Designing a nanobody against 60S ribosomal protein L22

The target is 60S ribosomal protein L22 from a Candidatus Lokiarchaeota archaeon.

Target sequence: MSETKTITINIKASGTTSKWKDEYTNDLMRSISEMLPHVDVNRKGNELELTAPANFSNRTIKLRIKKFLHQKGLKDKFRPVSYRADDKIGYMVIEKKIIELSYY

Starting nanobody, numbered sequentially: QVQLQESGGGLVQPGGSLRLSCAASGSDRPFLLMGWYRQDPGKGRELVALINLYRDADYAGSVKGRFTISRDNAKNTVYLEMSSLKPEDTAVYYCNAVLEINEDEVEAFWGQGTQVTVSS

A model of the two together, with the target as the first chain:
Amino acid sequence: MSETKTITINIKASGTTSKWKDEYTNDLMRSISEMLPHVDVNRKGNELELTAPANFSNRTIKLRIKKFLHQKGLKDKFRPVSYRADDKIGYMVIEKKIIELSYY
Amino acid sequence: QVQLQESGGGLVQPGGSLRLSCAASGSDRPFLLMGWYRQDPGKGRELVALINLYRDADYAGSVKGRFTISRDNAKNTVYLEMSSLKPEDTAVYYCNAVLEINEDEVEAFWGQGTQVTVSS
Repeated sequence: MSETKTITINIKASGTTSKWKDEYTNDLMRSISEMLPHVDVNRKGNELELTAPANFSNRTIKLRIKKFLHQKGLKDKFRPVSYRADDKIGYMVIEKKIIELSYY
Repeated sequence: QVQLQESGGGLVQPGGSLRLSCAASGSDRPFLLMGWYRQDPGKGRELVALINLYRDADYAGSVKGRFTISRDNAKNTVYLEMSSLKPEDTAVYYCNAVLEINEDEVEAFWGQGTQVTVSS
């Protein structure tokens, strides 16, 4: 029995701007499926659930998300961060802060 | 350790109103996002509404215009005002909060849920 793991990509339609089109989530799912052939992807609402071999590098998924954002012209608006919730692990795509606030 | 406590659920007739509350404890930092999800038995959780630190809100299409999310940052509490309730709004409602651990990492937390039942 080959061991697998689940990696979650949580896509936030951030309440700040709502600049993430729903179709971008399907495009990201397609990009992962095409570029990472050993990874199965299912969409569940605002999340993508990836099933991958247990020894698959999670960082490869982060890099794929970054490349997707660049190709869509969204790299200045969104970024992936490490994500943890209960028994879920992976990445959340969050909106970049418009202002990098200095210390007063 | 972050804890989320929901309240305000109950039984209501169609067209009625309810106000859900979720108080968060265990963090000195404000939550990046707070929100509400709902779940029918045997199905996944569905997003209802989100609100960020600046009180910008986003809603599922099925509740837009009927539900209003708000937050009190001083109390670390998020609210969901539900009006014009329909039987299809019947679900367990879960509070969710996202904490920024550092610039590259977030952690999300869930409450235990509060039942909302809309029945004639």

All structures and binding changes here are computed predictions, not laboratory measurements.

Is the L50Y/V98L variant a stronger binder than the starting nanobody?

Prediction: No, far weaker. Originally, L50 in CDR2 rests against target K12, and V98 in CDR3 against target M92. The variant cannot be placed reliably, so contacts offer no explanation. Either larger side chain might crowd the interface. The starting design remains the incumbent, the best so far.

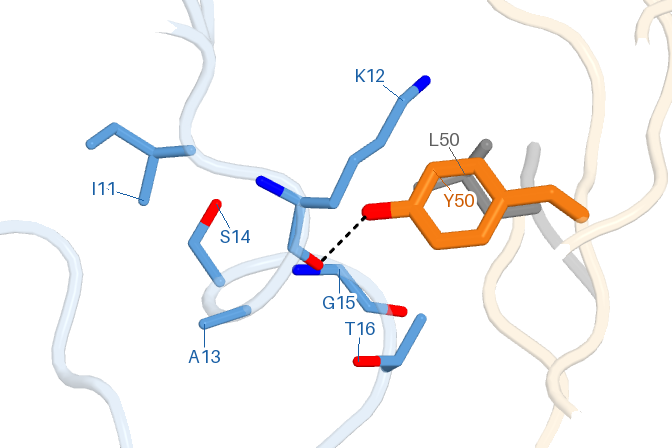
L50Y near target K12 and S14, with the old side chain gray, the new one orange and target residues blue. The close-ups each come from a single predicted structure, whose polar contacts are dashed; the discussion ignores those that don't recur across predictions.

Does E100Q help or harm binding?

Prediction: It helps. The binder's E100, in CDR3, has no consistent contact, whereas glutamine lies against target I99. Removing the charge probably eases the approach to this hydrophobic residue and its acidic neighbour, target E100. The mutation is kept.

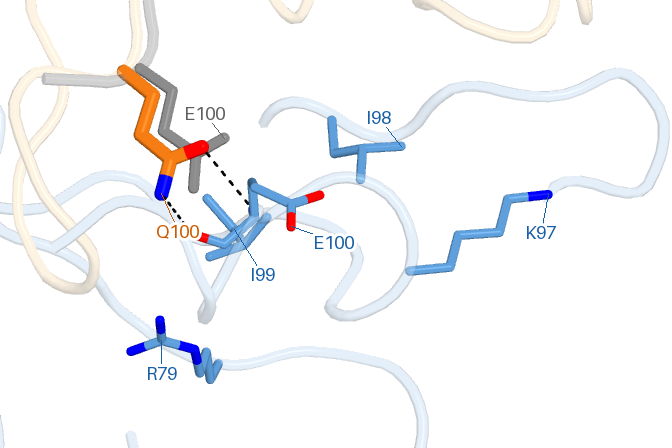
E100Q near target I99 and E100.

What happens to binding with L33V/Y54I?

Prediction: It is roughly unchanged. In CDR1, L33 contacts target K12, I94 and I98, while the shorter valine reaches only K12. CDR2 position 54 grazes the target with either side chain. A new hydrogen bond from binder Y37 to target N46 may offset the loss. Neither mutation is kept.

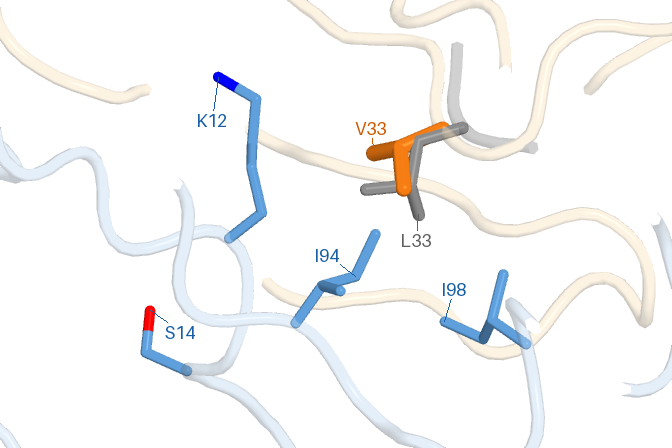
L33V near target K12, I94 and I98.

Is L32Y/D56N/A57E/E107P a better, worse or equivalent binder?

Prediction: Much worse, with no dependable bound structure. In the incumbent, CDR1's L32 meets target I94 and I98, CDR2's D56 forms a salt bridge with target K97, A57 has no regular partner, and CDR3's E107 lies along target R84. Proline could distort the CDR3 strand, but no mutation can be singled out. The incumbent stays.

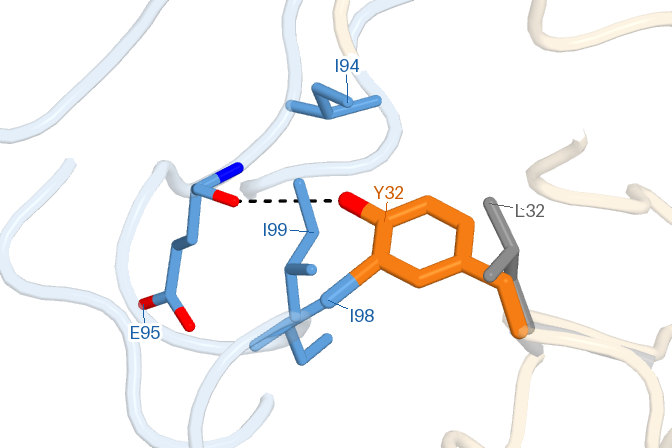
L32Y near target I94 and I98.

How does L32K/L50F affect the bound state?

Prediction: It is stabilised. K32 gives up leucine's contact with target I94 but still touches I98, hydrogen-bonds to its backbone and forms a salt bridge with target E100. F50 covers target K12, A13 and S14, where the incumbent's leucine has no lasting contact. Added charge pairing and a broader nonpolar surface could both contribute. Both mutations are carried forward.

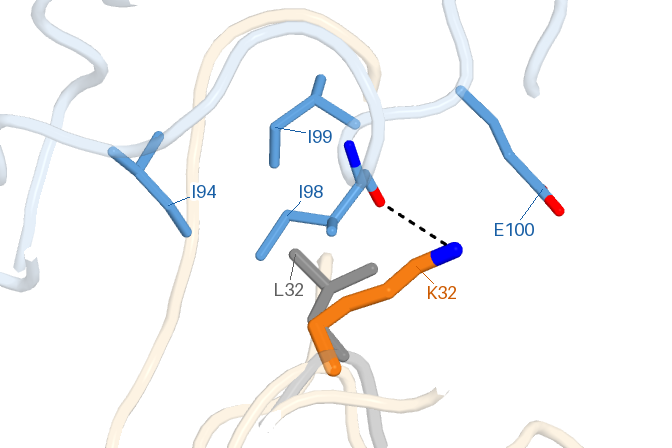
L32K near target I98 and E100.

Should D58W/V106W bind worse than the incumbent?

Prediction: Yes, far worse. In CDR2, W58 trades aspartate's contact with target S14 for T17 and I98. In CDR3, V106 nestles among target V81, Y83 and M92; tryptophan keeps the backbone bonds but exchanges Y83 for I99. The binder shifts and its K32 loses the salt bridge, suggesting too much bulk at one or both sites. The variant is dropped.

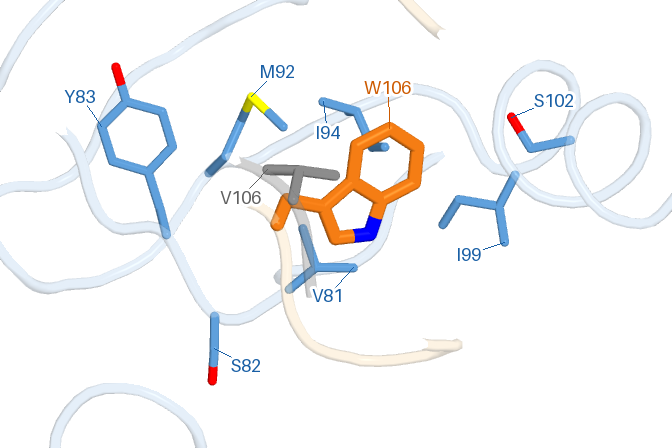
V106W near target V81, Y83, M92 and I99.

Is K32P/E107S a stronger binder?

Prediction: No, weaker. P32 touches target S102 in place of lysine's contacts with I98 and E100. S107 only brushes target R84, with which glutamate forms a salt bridge. Losing these charge pairs is a plausible cause, though binder F50 also leaves target K12 and S14. The incumbent stands.

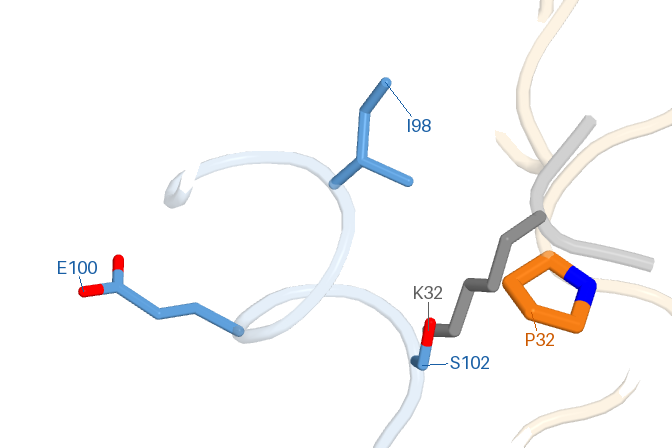
K32P near target I98, E100 and S102.

Does L33I/Y54G/I101L/A108G help or harm binding?

Prediction: It helps. I33 preserves the contacts with target K12, I94 and I98. G54 loses a marginal touch on target K97, and CDR3 position 101 still skims target R84. G108, also in CDR3, loses contact with target Y83 but retains backbone pairing with R84.

These local changes explain little. The gain may come from new hydrogen bonds elsewhere, joining binder framework residues R45 and L47 to target N46, and binder D58 to target T17. All four mutations are kept, with the credit undivided.

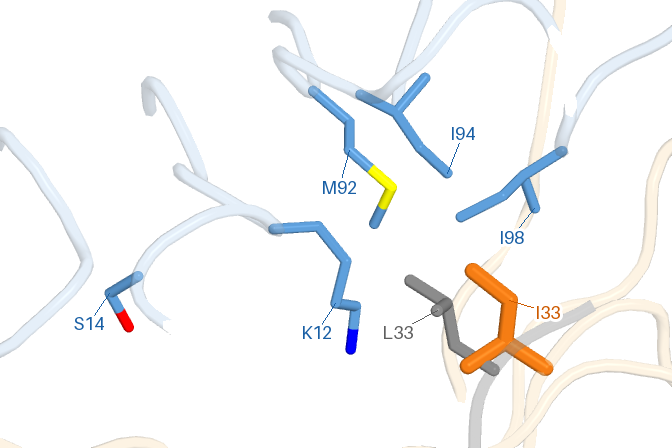
L33I near target K12, I94 and I98.

What happens to binding with Q100A/G108L?

Prediction: It gets weaker. Alanine lacks glutamine's contact with target I99 and its hydrogen bond to the backbone of target E100. L108 reaches target Y83, but binder D58 loses bonds to target T17 and S18. The lost polar contacts apparently outweigh the gains, and neither mutation is retained.

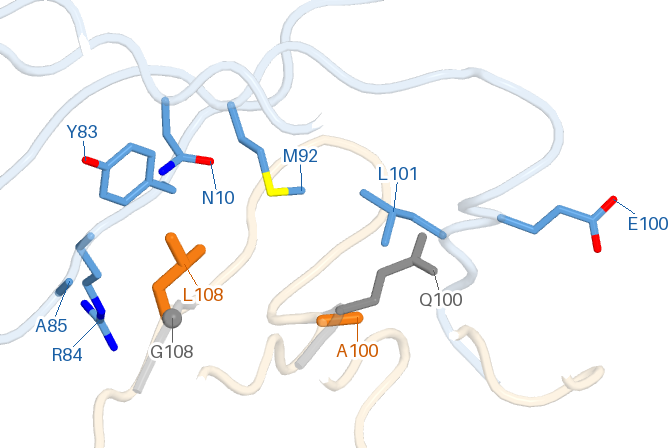
G108L and Q100A near target Y83, R84, E100 and L101.

Is E103R better, worse or equivalent?

Prediction: Equivalent. This CDR3 residue hydrogen-bonds to target R79 through its backbone, which arginine can also do. Added contact with target Y103 may balance the like charge near R79 and the lost salt bridge between binder D104 and target K62. The incumbent is unchanged.

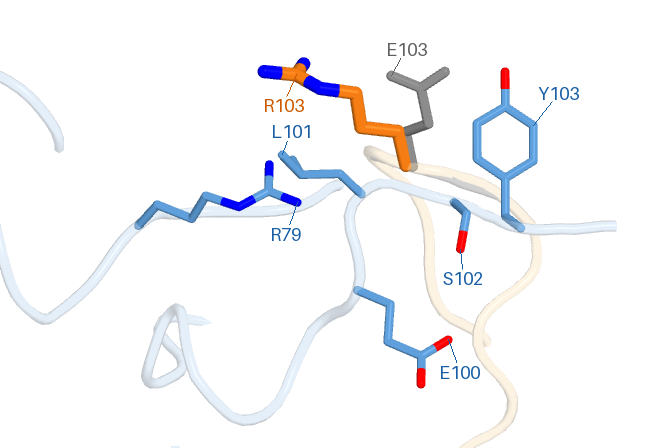
E103R near target R79, L101 and Y103.

What is the impact of L101G/D104R on the bound state?

Prediction: It is strongly destabilised. Glycine removes only a faint contact with target R84, though it may loosen CDR3. D104 forms salt bridges with target K62 and R79, whereas arginine puts a positive charge beside K62, K66 and R79. Backbone pairing with target S82 survives, so repulsion is the likeliest cause, although it is not tested separately. Both mutations are discarded.

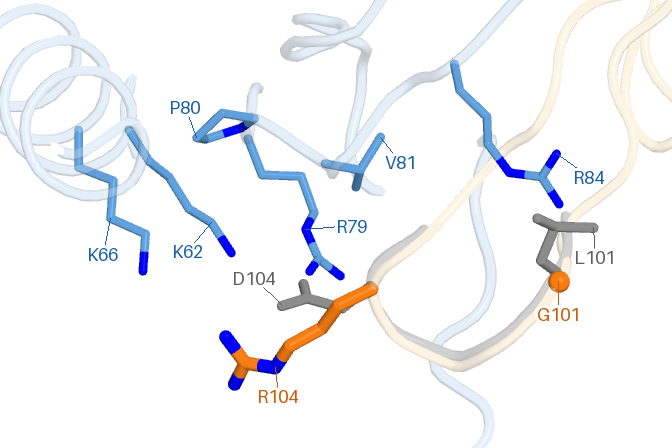
D104R and L101G near target K62, K66, R79 and R84.

Should I33W bind worse than the incumbent?

Prediction: Yes, by a wide margin. Tryptophan still meets target K12 and I94 but loses I98, and binder Q100 parts from target I99. A site that accommodates leucine, isoleucine and valine seems too tight for this large ring system. I33 stays.

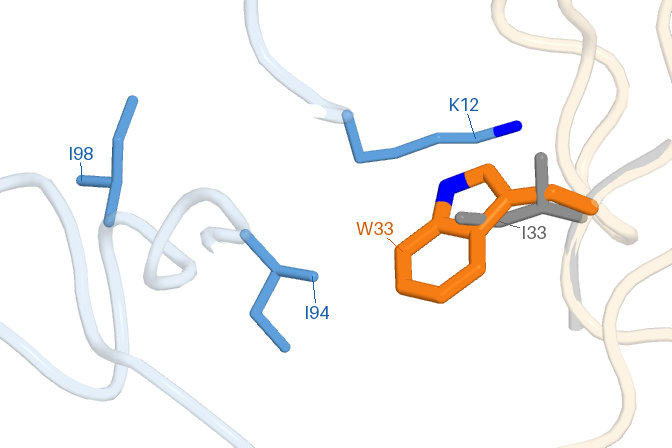
I33W near target K12, I94 and I98.

Is A57P a stronger binder?

Prediction: No, it binds about as well. Alanine and proline both make only glancing contact with target T17, so this CDR2 side chain probably contributes little. Elsewhere, binder K32 gains a hydrogen bond and D58 loses one. Alanine is retained.

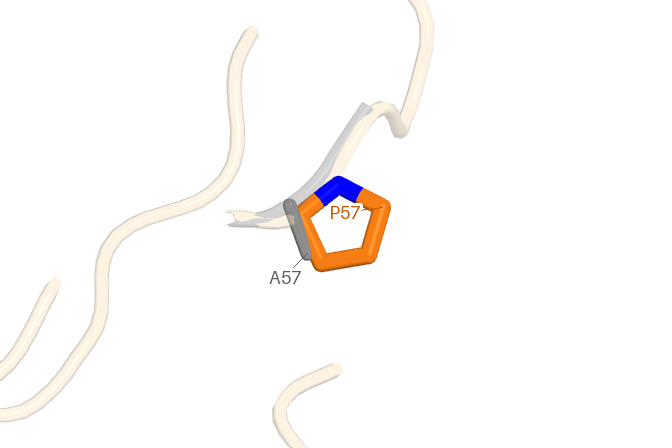
A57P, with no target residue close enough to be drawn.

Does V98N help or harm binding?

Prediction: It harms it greatly. Valine sits against target M92, while asparagine only grazes K12, Y83 and M92. The binder moves, and its I33 leaves target I94 and I98. A polar amide probably suits this hydrophobic patch poorly. V98 stays.

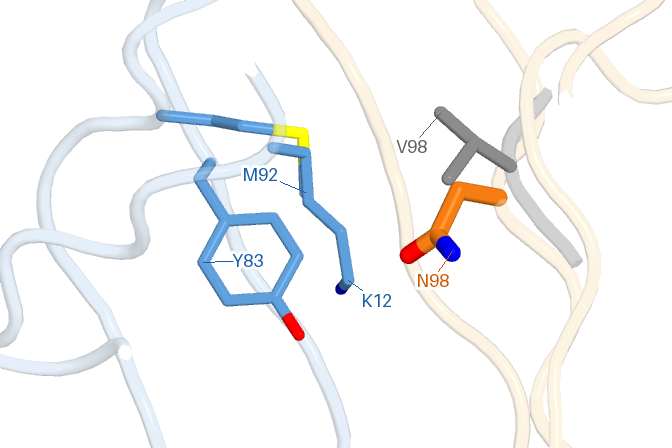
V98N near target K12, Y83 and M92.

What happens to binding with D58H/Y59N/E105T/V106S?

Prediction: It gets far weaker, and no credible complex emerges. In the incumbent's CDR2, D58 hydrogen-bonds along target T16 to S18, and Y59 pairs with the T16 backbone. In CDR3, E105 forms a salt bridge with target R84, and V106 contacts target V81, Y83 and M92. Both regions are altered at once, so the cause is unresolved. Nothing is carried forward.

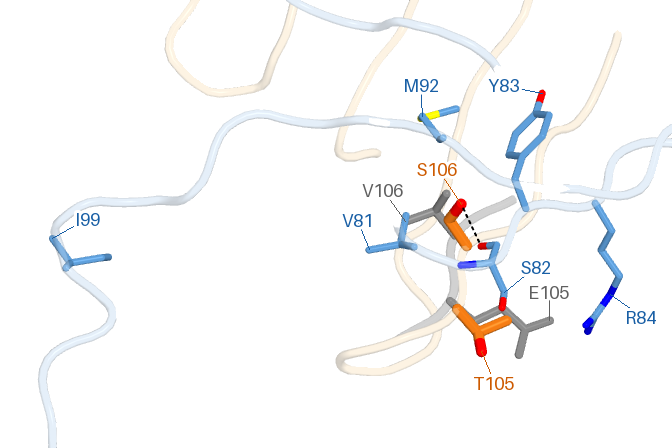
V106S and E105T near target V81, Y83, R84 and M92.

Is F50L/Y59N better, worse or equivalent?

Prediction: Equivalent. L50 keeps phenylalanine's contact with target K12 but loses I98. N59 still bonds to target T16 through its backbone and adds S14. This tolerance suggests that Y59N alone does not explain the previous variant's result. The incumbent remains.

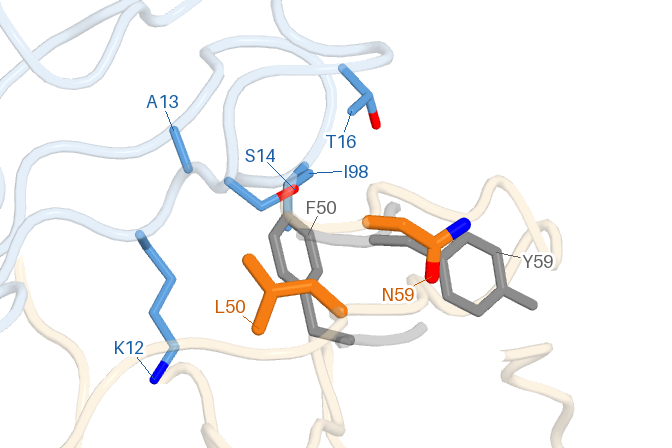
F50L and Y59N near target K12, S14, T16 and I98.

How does A57P/E103R affect the bound state?

Prediction: It is essentially unaltered, as with each mutation separately. P57 remains peripheral to target T17. R103 keeps its backbone bond to target R79 and gains a salt bridge with target E100, perhaps offsetting the like charge near R79 and binder D104's lost pairing with target K62. Neither mutation is adopted.

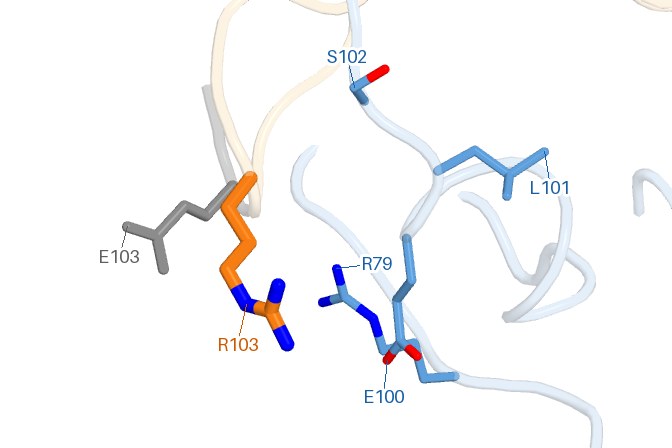
E103R near target R79 and E100.

The best design overall carries L32K/L33I/L50F/Y54G/E100Q/I101L/A108G. It has a confidently modelled interface and is predicted to bind far better than the starting nanobody.

Final sequence: QVQLQESGGGLVQPGGSLRLSCAASGSDRPFKIMGWYRQDPGKGRELVAFINLGRDADYAGSVKGRFTISRDNAKNTVYLEMSSLKPEDTAVYYCNAVLQLNEDEVEGFWGQGTQVTVSS

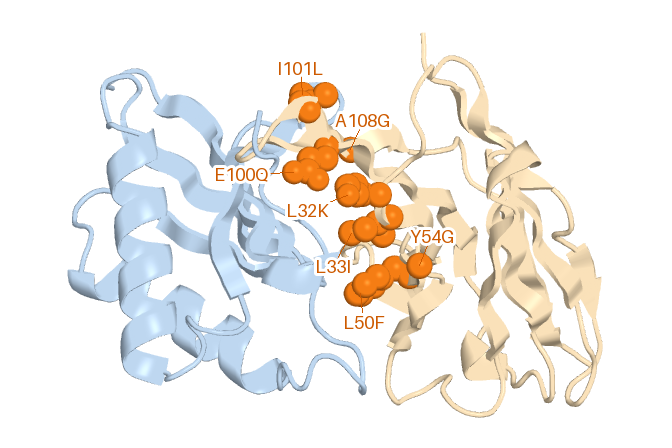
The final complex, with the target pale blue, the binder pale orange and side chains that differ from the start as orange spheres.

What does this target want from a binder? The predictions favor a CDR3 that pairs its backbone with target S82 and R84 through positions 104, 106 and 108. They favor compact hydrophobic side chains at binder positions 98 and 106, facing the patch around target M92, and an aliphatic one at 33, facing K12, I94 and I98. Binder position 50 takes phenylalanine or leucine against target K12.

Around this core, the favored designs have acidic residues at 104, beside target K62 and R79, and at 105 and 107, beside R84. They carry neutral glutamine at 100, lysine at 32 near target E100, and aspartate at 58 for hydrogen bonds to the T16 to S18 loop. Binder positions 57 and 103 are tolerant, and 54 and 59 appear so.

The clearest things to avoid are tryptophan at 33 and asparagine at 98. On the less certain evidence of combined mutations, the predictions also disfavor a positive charge at 104, a bulky or polar residue at 106, and giving up the charges at 32 and 107.